# Shaping a minibinder's interface with a bacterial dehydrogenase

The target is a bacterial NAD(P)-dependent dehydrogenase of the short-subunit alcohol dehydrogenase family.

Target sequence: MLLDSKVVIVTGAASPRGIGKATAKALAAQGARVVILDLRKEDAESAARDLGEGHLGLACDVTDKAACVAAARAAVGKYGRVDGLINNAGITQPLKTMDIGPDNFDAIIDVNLRGTLYMSQAVICYVPV

Starting binder sequence: GVRFETEDGNVSEIIDIDVEDDDDDDIVDVNMVISVYKKDEDGDERFVVSANLLFKLLKSEVDRLKRSVPLLLRSQ

Backbone model:
């Protein structure tokens, strides 16, 4: 399989209809061990079980740098490696433009930019060279 | 587009921001690509793709987004 024995973290991947869960399923089908991160532990664990045996679900708020570090360490603790990261956690404005306000900007920066950088930095030291 | 980058040791972080400037007055489409590179033992760069983020943003907030990126990169 293309990803046999590889370990891939996917953030924001517990939503049953989301692109993140579909991506995680495709990775698992290629032989990867997948670590599902999402805000709630129960959702992340359920999504990991739906992938089959040998996957991991962890609660992680990507806007919290310490949580990103802890999630990366937990993945390495279980599998001995991390080979890749899919930063899928993100927010967009699904509603009409008139509902976009100043709080939306702060949330976009926090999740889309800060969260992506935090998780990438937490993982990069474990990615094999 | 606008490109921000930093390199610290053997890790490089690059953020590309593209904004579609259309005639819809209040909202623009933003494509933000975040790329992280790491060098292997031979010094060759190994690409680690982090994100390609598509989202809508108030046109009035675009400059604030662009200012926020370098501040965040410096705080890492």
């Amino acid at each position: 399989m293309l990803l046999d024995s590889k370990v891939v973290i996917v953030t924001g991947a517990a939503s049953p209809r989301g692109i993140g869960k579909a991506t995680a399923k495709a990775l698992a089908a290629q032989g990867a061990r997948v670590v599902i991160l999402d805000l709630r532990k129960e959702d992340a664990e359920s999504a990991a079980r739906d992938l089959g045996e040998g996957h991991l679900g962890l609660a992680c708020d990507v806007t919290d740098k310490a949580a990103c570090v802890a999630a990366a360490r937990a993945a390495v603790g279980k599998y001995g490696r991390v080979d890749g990261l899919i930063n899928n956690a993100g927010i967009t404005q699904p509603l009409k433009t008139m509902d976009i306000g100043p709080d939306n900007f702060d949330a976009i920066i926090d999740v889309n930019l800060r969260g992506t950088l935090y998780m990438s930095q937490a993982v990069i030291c474990y990615v094999p060279v | 587009g606008v490109r921000f980058e930093t390199e610290d040791g053997n890790v490089s972080e690059i953020i590309d921001i593209d904004v579609e400037d259309d005639d819809d007055d209040d909202i623009v489409d933003v494509n933000m690509v975040i790329s992280v590179y790491k060098k292997d033992e031979d010094g060759d760069e190994r690409f680690v793709v982090s994100a390609n983020l598509l989202f809508k943003l108030l046109k009035s907030e675009v400059d604030r987004l662009k200012r926020s990126v370098p501040l965040l990169l410096r705080s890492q």

Every structure here, and every gain, loss or lack of change, is computed rather than measured.

## The binder's fourth strand and helix

The first mutant carries F55Y, L72A and L73P. The binder's Phe55, on its fourth strand, rests against target Thr92 and Ile108, while its helix residues Leu72 and Leu73 touch target Leu113 and Leu117. The combination is predicted to bind much more weakly than the starting design. No reliable complex emerges, so the cause is uncertain, though proline may disrupt the helix.

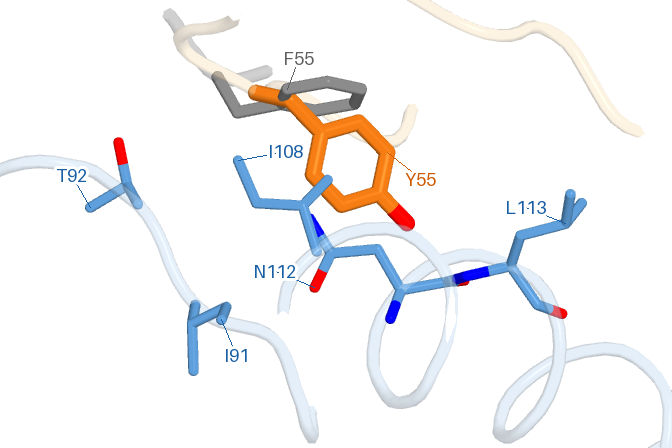
F55Y, overlaid on the earlier design's pose, with the old side chain gray, the new one orange and target residues, including Thr92 and Ile108, blue. Throughout, dashed lines are the polar contacts of just the one model drawn; only those that persist from model to model count as bonds in the text.

Next come K39I, A51L and E61L. Binder Lys39 grazes target Val129, Ala51 grazes target Asn87 and Thr116, and Glu61 lies against target Phe105. These edits are predicted to be strongly deleterious. The binder cannot be placed with confidence, leaving no contacts to explain why.

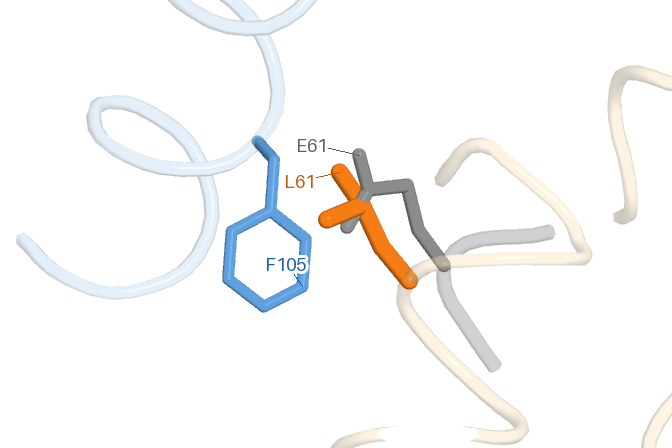
E61L beside target Phe105, overlaid on the earlier design's pose.

E13V, F55Y and E61R alter the binder's Glu13, which hydrogen-bonds to target Gln121, along with Phe55 and Glu61. Predicted binding is far weaker, with no dependable arrangement of the chains. Tyrosine's extra hydroxyl may fit poorly near target Ile108, but its effect is not isolated.

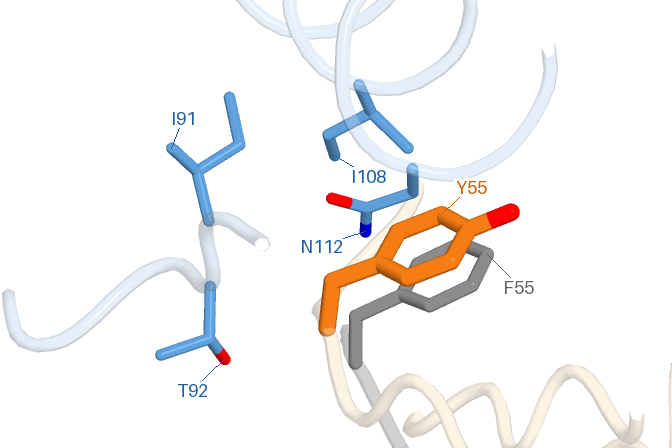
F55Y near target Thr92 and Ile108, overlaid on the earlier design's pose.

Another mutant combines L54M, at a binder position with no lasting target contact, with F55R and E61R, which replace the side chains against target Ile108 and Phe105. It is predicted to be highly deleterious. Its placement is unresolved, though a charge beside nonpolar Ile108 could be costly.

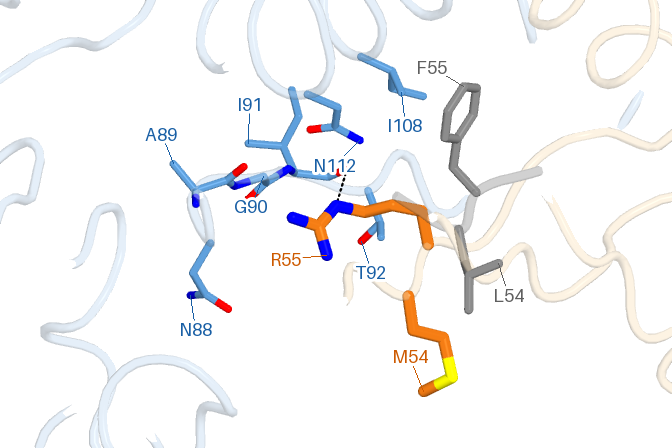
F55R and L54M near target Ile91, Thr92 and Ile108.

L53H changes a single fourth-strand residue, a leucine that leans on target Asn112. This mutant is predicted to bind much more tightly and becomes the best design so far. His53 keeps the packing and adds hydrogen bonds to the target's Asn112 backbone and Thr116. Elsewhere, binder Val36 and Val49 gain contacts with target Ser120 and Leu85. Histidine probably suits this spot because its ring satisfies polar groups that leucine can only cover.

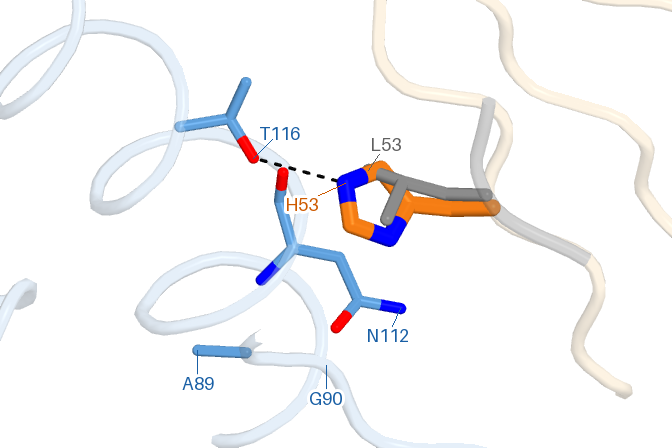
L53H with target Asn112 and Thr116.

With His53 carried forward, V69W replaces a helix valine that touches target Leu113. The edit is predicted to be strongly deleterious. No trustworthy complex results, and tryptophan may simply be too large for the space.

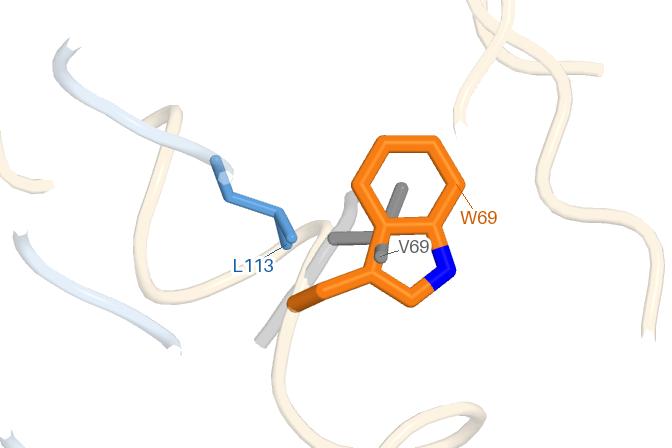
V69W beside target Leu113.

L58P, S68Y and L72R follow. Binder Leu58 touches target Ile100, Ser68 brushes target Phe105, and Leu72 lies against target Leu113 and Arg114. The mutant is predicted to bind far more weakly than the best design so far. Tyr68 reaches target Ile109 and Leu113, but Pro58 loses its contact. Arg72 hydrogen-bonds to target Tyr118 while sitting close to target Arg114, so charge repulsion and lost packing may both contribute.

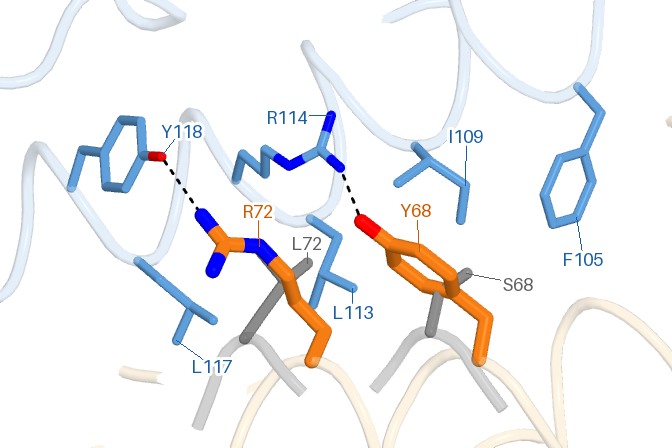
L72R and S68Y with target Ile109, Leu113, Arg114 and Tyr118.

## Around target Ile100, Phe105 and Asp106

The next edits are D40E, F55I and R64L. Binder Asp40 has no stable contact at this stage, Phe55 meets target Ile108, and Arg64 lies on target Phe105 while forming a salt bridge with target Asp106. The predicted effect is severely deleterious. The binding geometry is uncertain, though removing both an aromatic ring and a charge pair is a plausible cause.

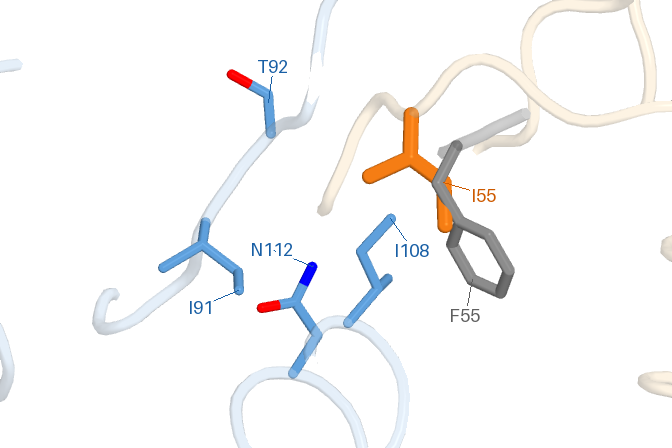
F55I near target Thr92 and Ile108.

E13A, A51G and R64G shorten the binder side chains that bond to target Gln121, skim target Asn87 and Thr116, and pair with target Asp106, respectively. Much weaker binding is predicted. The Gln121 hydrogen bond and the salt bridge disappear, and contacts shift along the strands. The glycines may also loosen the binder's fold.

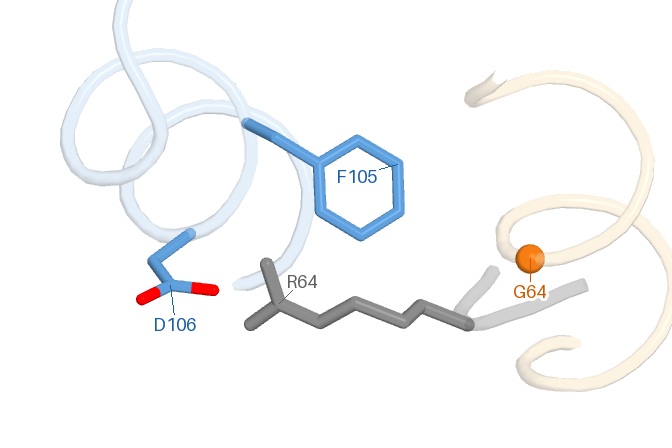
R64G with target Phe105 and Asp106.

In the I15V, D26L and L58I mutant, the replaced residues are Ile15, against target Leu117; Asp26, in a loop with no regular partner; and Leu58, against target Ile100. The set is predicted to be strongly deleterious. Two of the edits are chemically mild, but without a credible complex the loss remains unexplained.

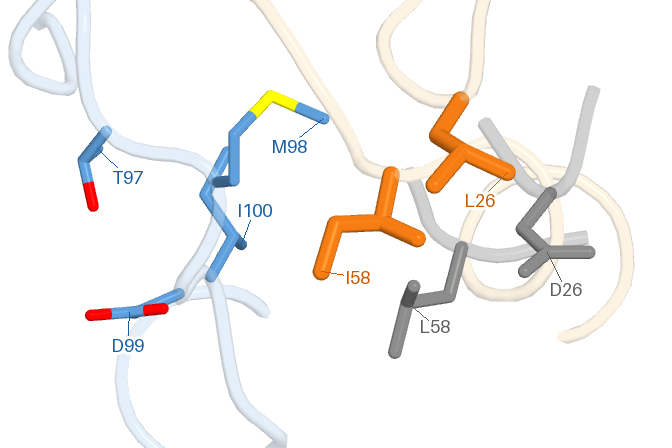
L58I and D26L near target Thr97, Asp99 and Ile100.

## Along the target helix from Phe105 to Ile124

M32I, F47A and L58P come next. Binder Met32 touches target Asn112 and Leu113, Phe47 touches target Gly84, Ile124 and Val127, and Leu58 meets target Ile100. This mutant is predicted to bind much more weakly. Ile32 keeps only the Leu113 contact, Ala47 and Pro58 hardly reach the target, and binder His53 loses its bond to the Asn112 backbone. Thinner packing is a likely reason.

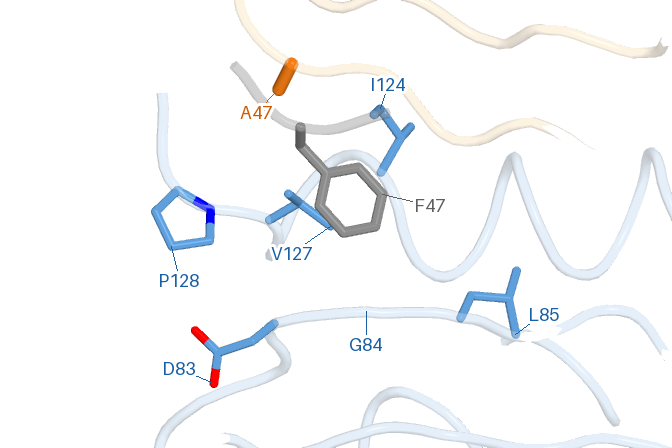
F47A with target Gly84, Ile124 and Val127.

E13I, L54P and S68E replace the binder's hydrogen-bond partner for target Gln121, a leucine that grazes target Ile91 and Thr92, and a serine that grazes target Phe105. Together they are predicted to be beneficial, and all three join His53 in the best design so far. Ile13 now rests on target Leu117 and Glu68 on Phe105, while Pro54 remains peripheral. Binder Val48 takes over from Phe47 against target Ile124 and Val127. The new packing may outweigh the lost hydrogen bond, although no single edit can be credited.

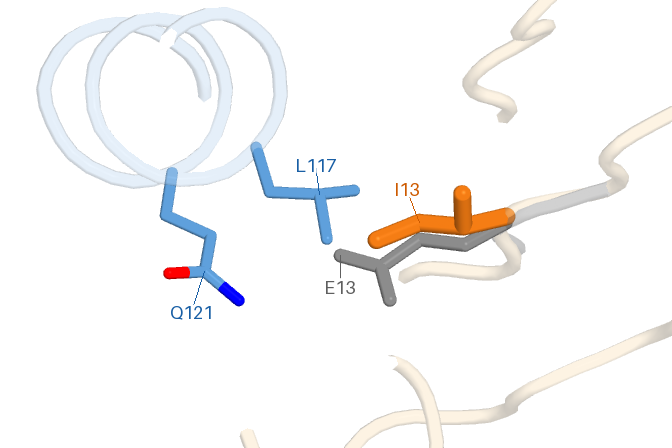
E13I with target Leu117 and Gln121.

On that background come S50Y, L57I and L72A. Binder Ser50 has no consistent contact, Leu57 touches target Phe105, and Leu72 touches target Leu113 and Arg114. The mutant is predicted to bind more tightly, and its edits are carried forward. Tyr50 only brushes target Asn87, while Ile57 and Ala72 stay against Phe105 and Leu113. Binder Glu68 gains packing with target Ile109 and a salt bridge to Arg114, and binder Lys56 gains a backbone hydrogen bond to target Asn104. Perhaps the smaller alanine leaves room for the charge pair to form.

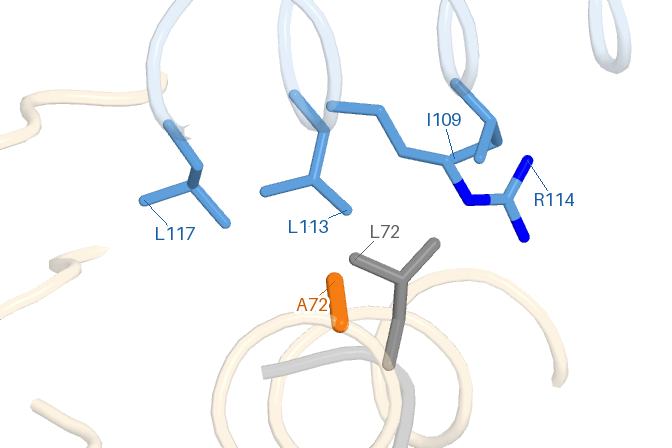
L72A with target Ile109, Leu113 and Arg114.

S35N, E61L and A72L alter binder Ser35, which has no lasting contact, Glu61 on target Phe105, and Ala72 on target Leu113. They are predicted to be highly deleterious relative to the best design so far. Asn35 finds no partner, Leu61 stays on Phe105, and Leu72 adds contacts with target Arg114 and Leu117. However, binder Glu68 leaves target Ile109 and binder Val36 leaves target Ile124, so added bulk may disturb the wider fit.

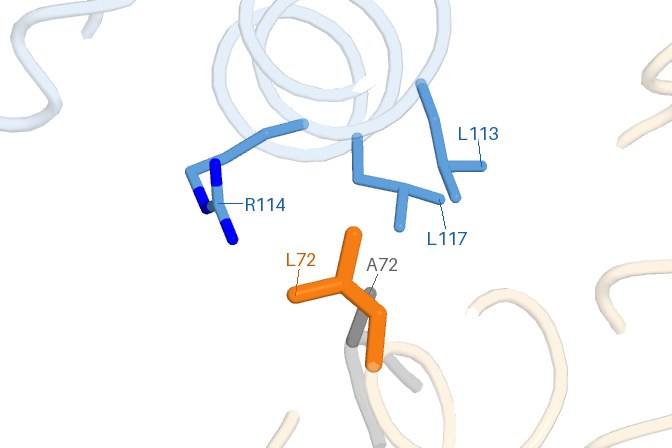
A72L with target Leu113, Arg114 and Leu117.

## The flanking target loops and the central strand contacts

V48Y, K56N and R64K span the interface. Binder Val48 touches target Ile124 and Val127, Lys56 lies along target Gln93 and Ile100, and Arg64 pairs with target Asp106. Binding is predicted to be far weaker. Tyr48 adds a hydrogen bond to the backbone of target Pro128, but Asn56 retains only its backbone bond to target Asn104, and Lys64 keeps its packing on target Phe105 without the salt bridge. Arginine's reach may matter as well as its charge.

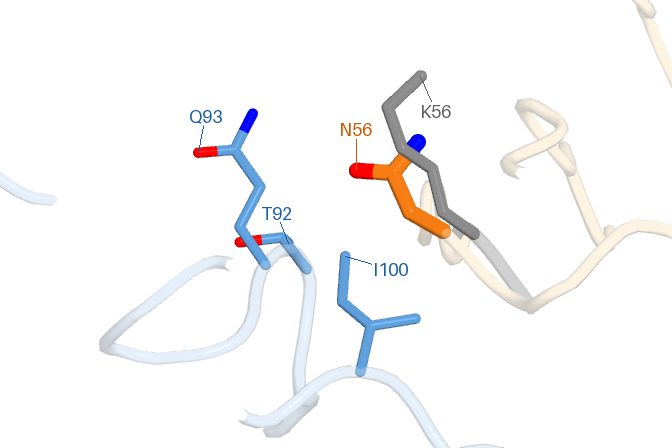
K56N with target Gln93 and Ile100.

D40T, L58Y and E68F replace Asp40, now against target Val129; Leu58, against target Ile100 and Gly101; and Glu68, the partner of target Arg114. The combination is predicted to be strongly deleterious. Thr40 scarcely reaches Val129, and Tyr58 keeps only Ile100. Phe68 settles on target Ile109 and Leu113 but cannot form the salt bridge, which may explain part of the loss.

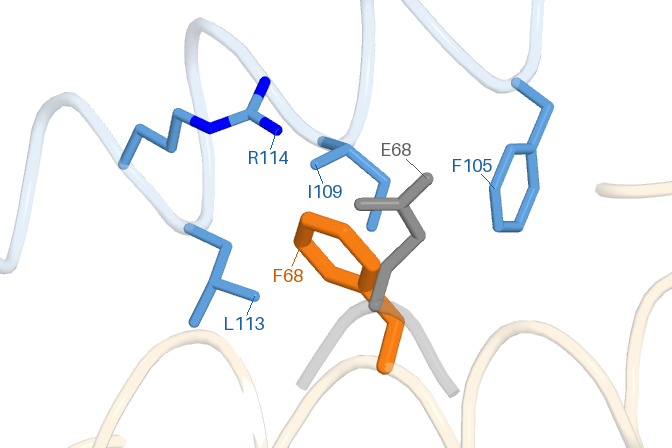
E68F with target Ile109, Leu113 and Arg114.

E61N alone changes the binder glutamate lying on target Phe105. It is predicted to be neutral and is not carried forward. Asn61 still touches the ring, suggesting that a negative charge is unnecessary here. The backbone bond from binder Lys56 to target Asn104 is among the contacts lost, apparently at little cost.

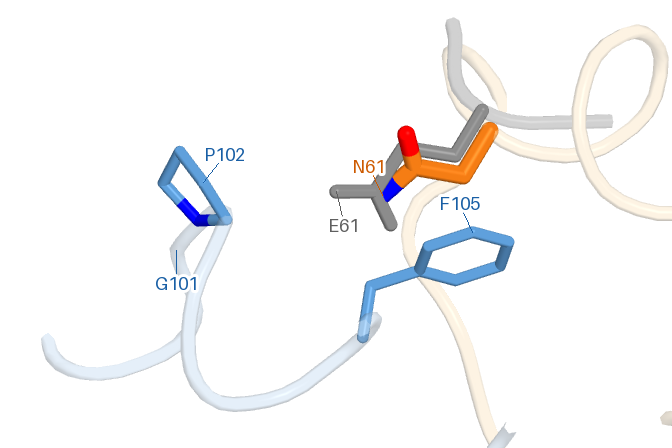
E61N near target Pro102 and Phe105.

H53L, F55A and E61L replace the histidine bonded to target Asn112 and Thr116, the phenylalanine on target Thr92 and Ile108, and the glutamate on target Phe105. The mutant is predicted to bind much more weakly. It has no convincing bound arrangement, plausibly because leucine cannot supply histidine's hydrogen bonds and alanine leaves a cavity.

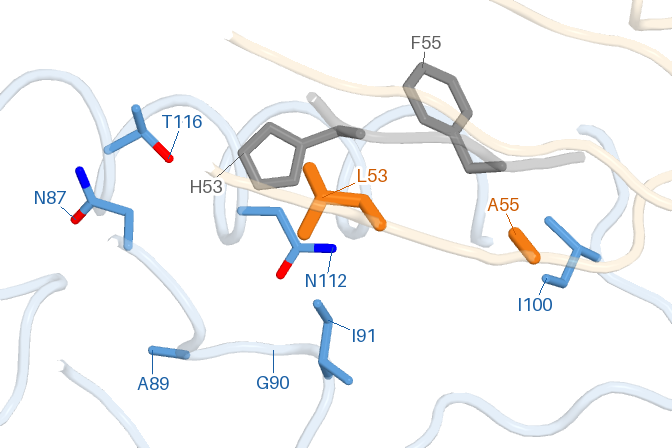
H53L and F55A near target Ile91, Asn112 and Thr116.

V11F, M32S and K56L change binder Val11 on target Ile124, Met32 on target Asn112 and Leu113, and Lys56 on target Gln93 and Ile100. A large deleterious effect is predicted. With the complex unresolved, crowding at position 11 and lost packing at position 32 are only possibilities.

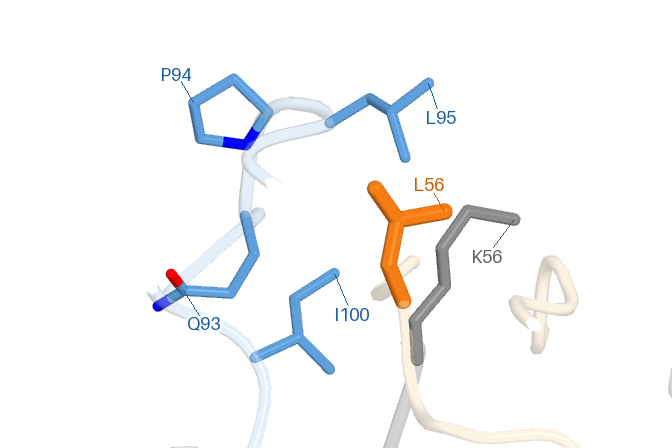
K56L near target Gln93 and Ile100.

## What this target wants from a binder

The best design overall carries E13I, S50Y, L53H, L54P, L57I, S68E and L72A, and is predicted to bind much more tightly than the starting design.

Final binder sequence: GVRFETEDGNVSIIIDIDVEDDDDDDIVDVNMVISVYKKDEDGDERFVVYANHPFKILKSEVDRLKREVPLALRSQ

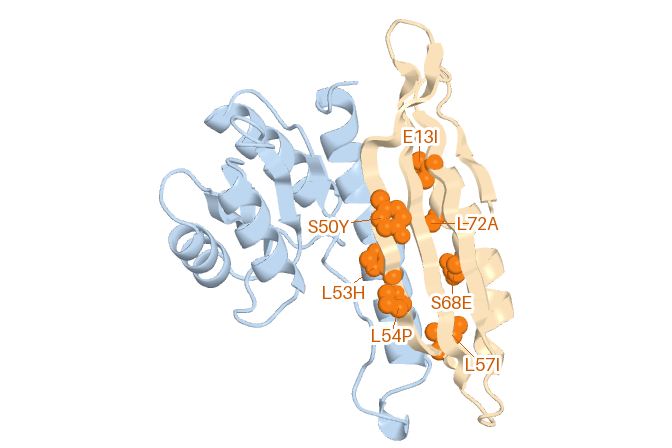
The final complex, with the target pale blue, the binder pale orange and the side chains that differ from the start as orange spheres.

The predictions favor a largely nonpolar binder face with a few well-placed polar groups. The clearest preference is histidine at position 53, bonding to target Asn112 and Thr116, the only gain traced to a single edit. Around it, the favored design sets Phe55 against target Ile108, Ile57 against target Phe105, Leu58 against target Ile100, Met32 and Val69 against target Leu113, and Ile13 against target Leu117. Binder valines 11, 36 and 48 surround target Ile124.

On the binder's helix, the predictions favor Arg64 opposite target Asp106, Glu68 opposite target Arg114, and a small residue at 72, though this evidence comes from combined edits. Position 61 accepts either glutamate or asparagine.

The predictions argue directly against tryptophan at binder position 69. More tentatively, they disfavor replacing Phe55, Leu58 or Arg64, placing proline at 58 or 73, and bringing a positive charge close to target Arg114.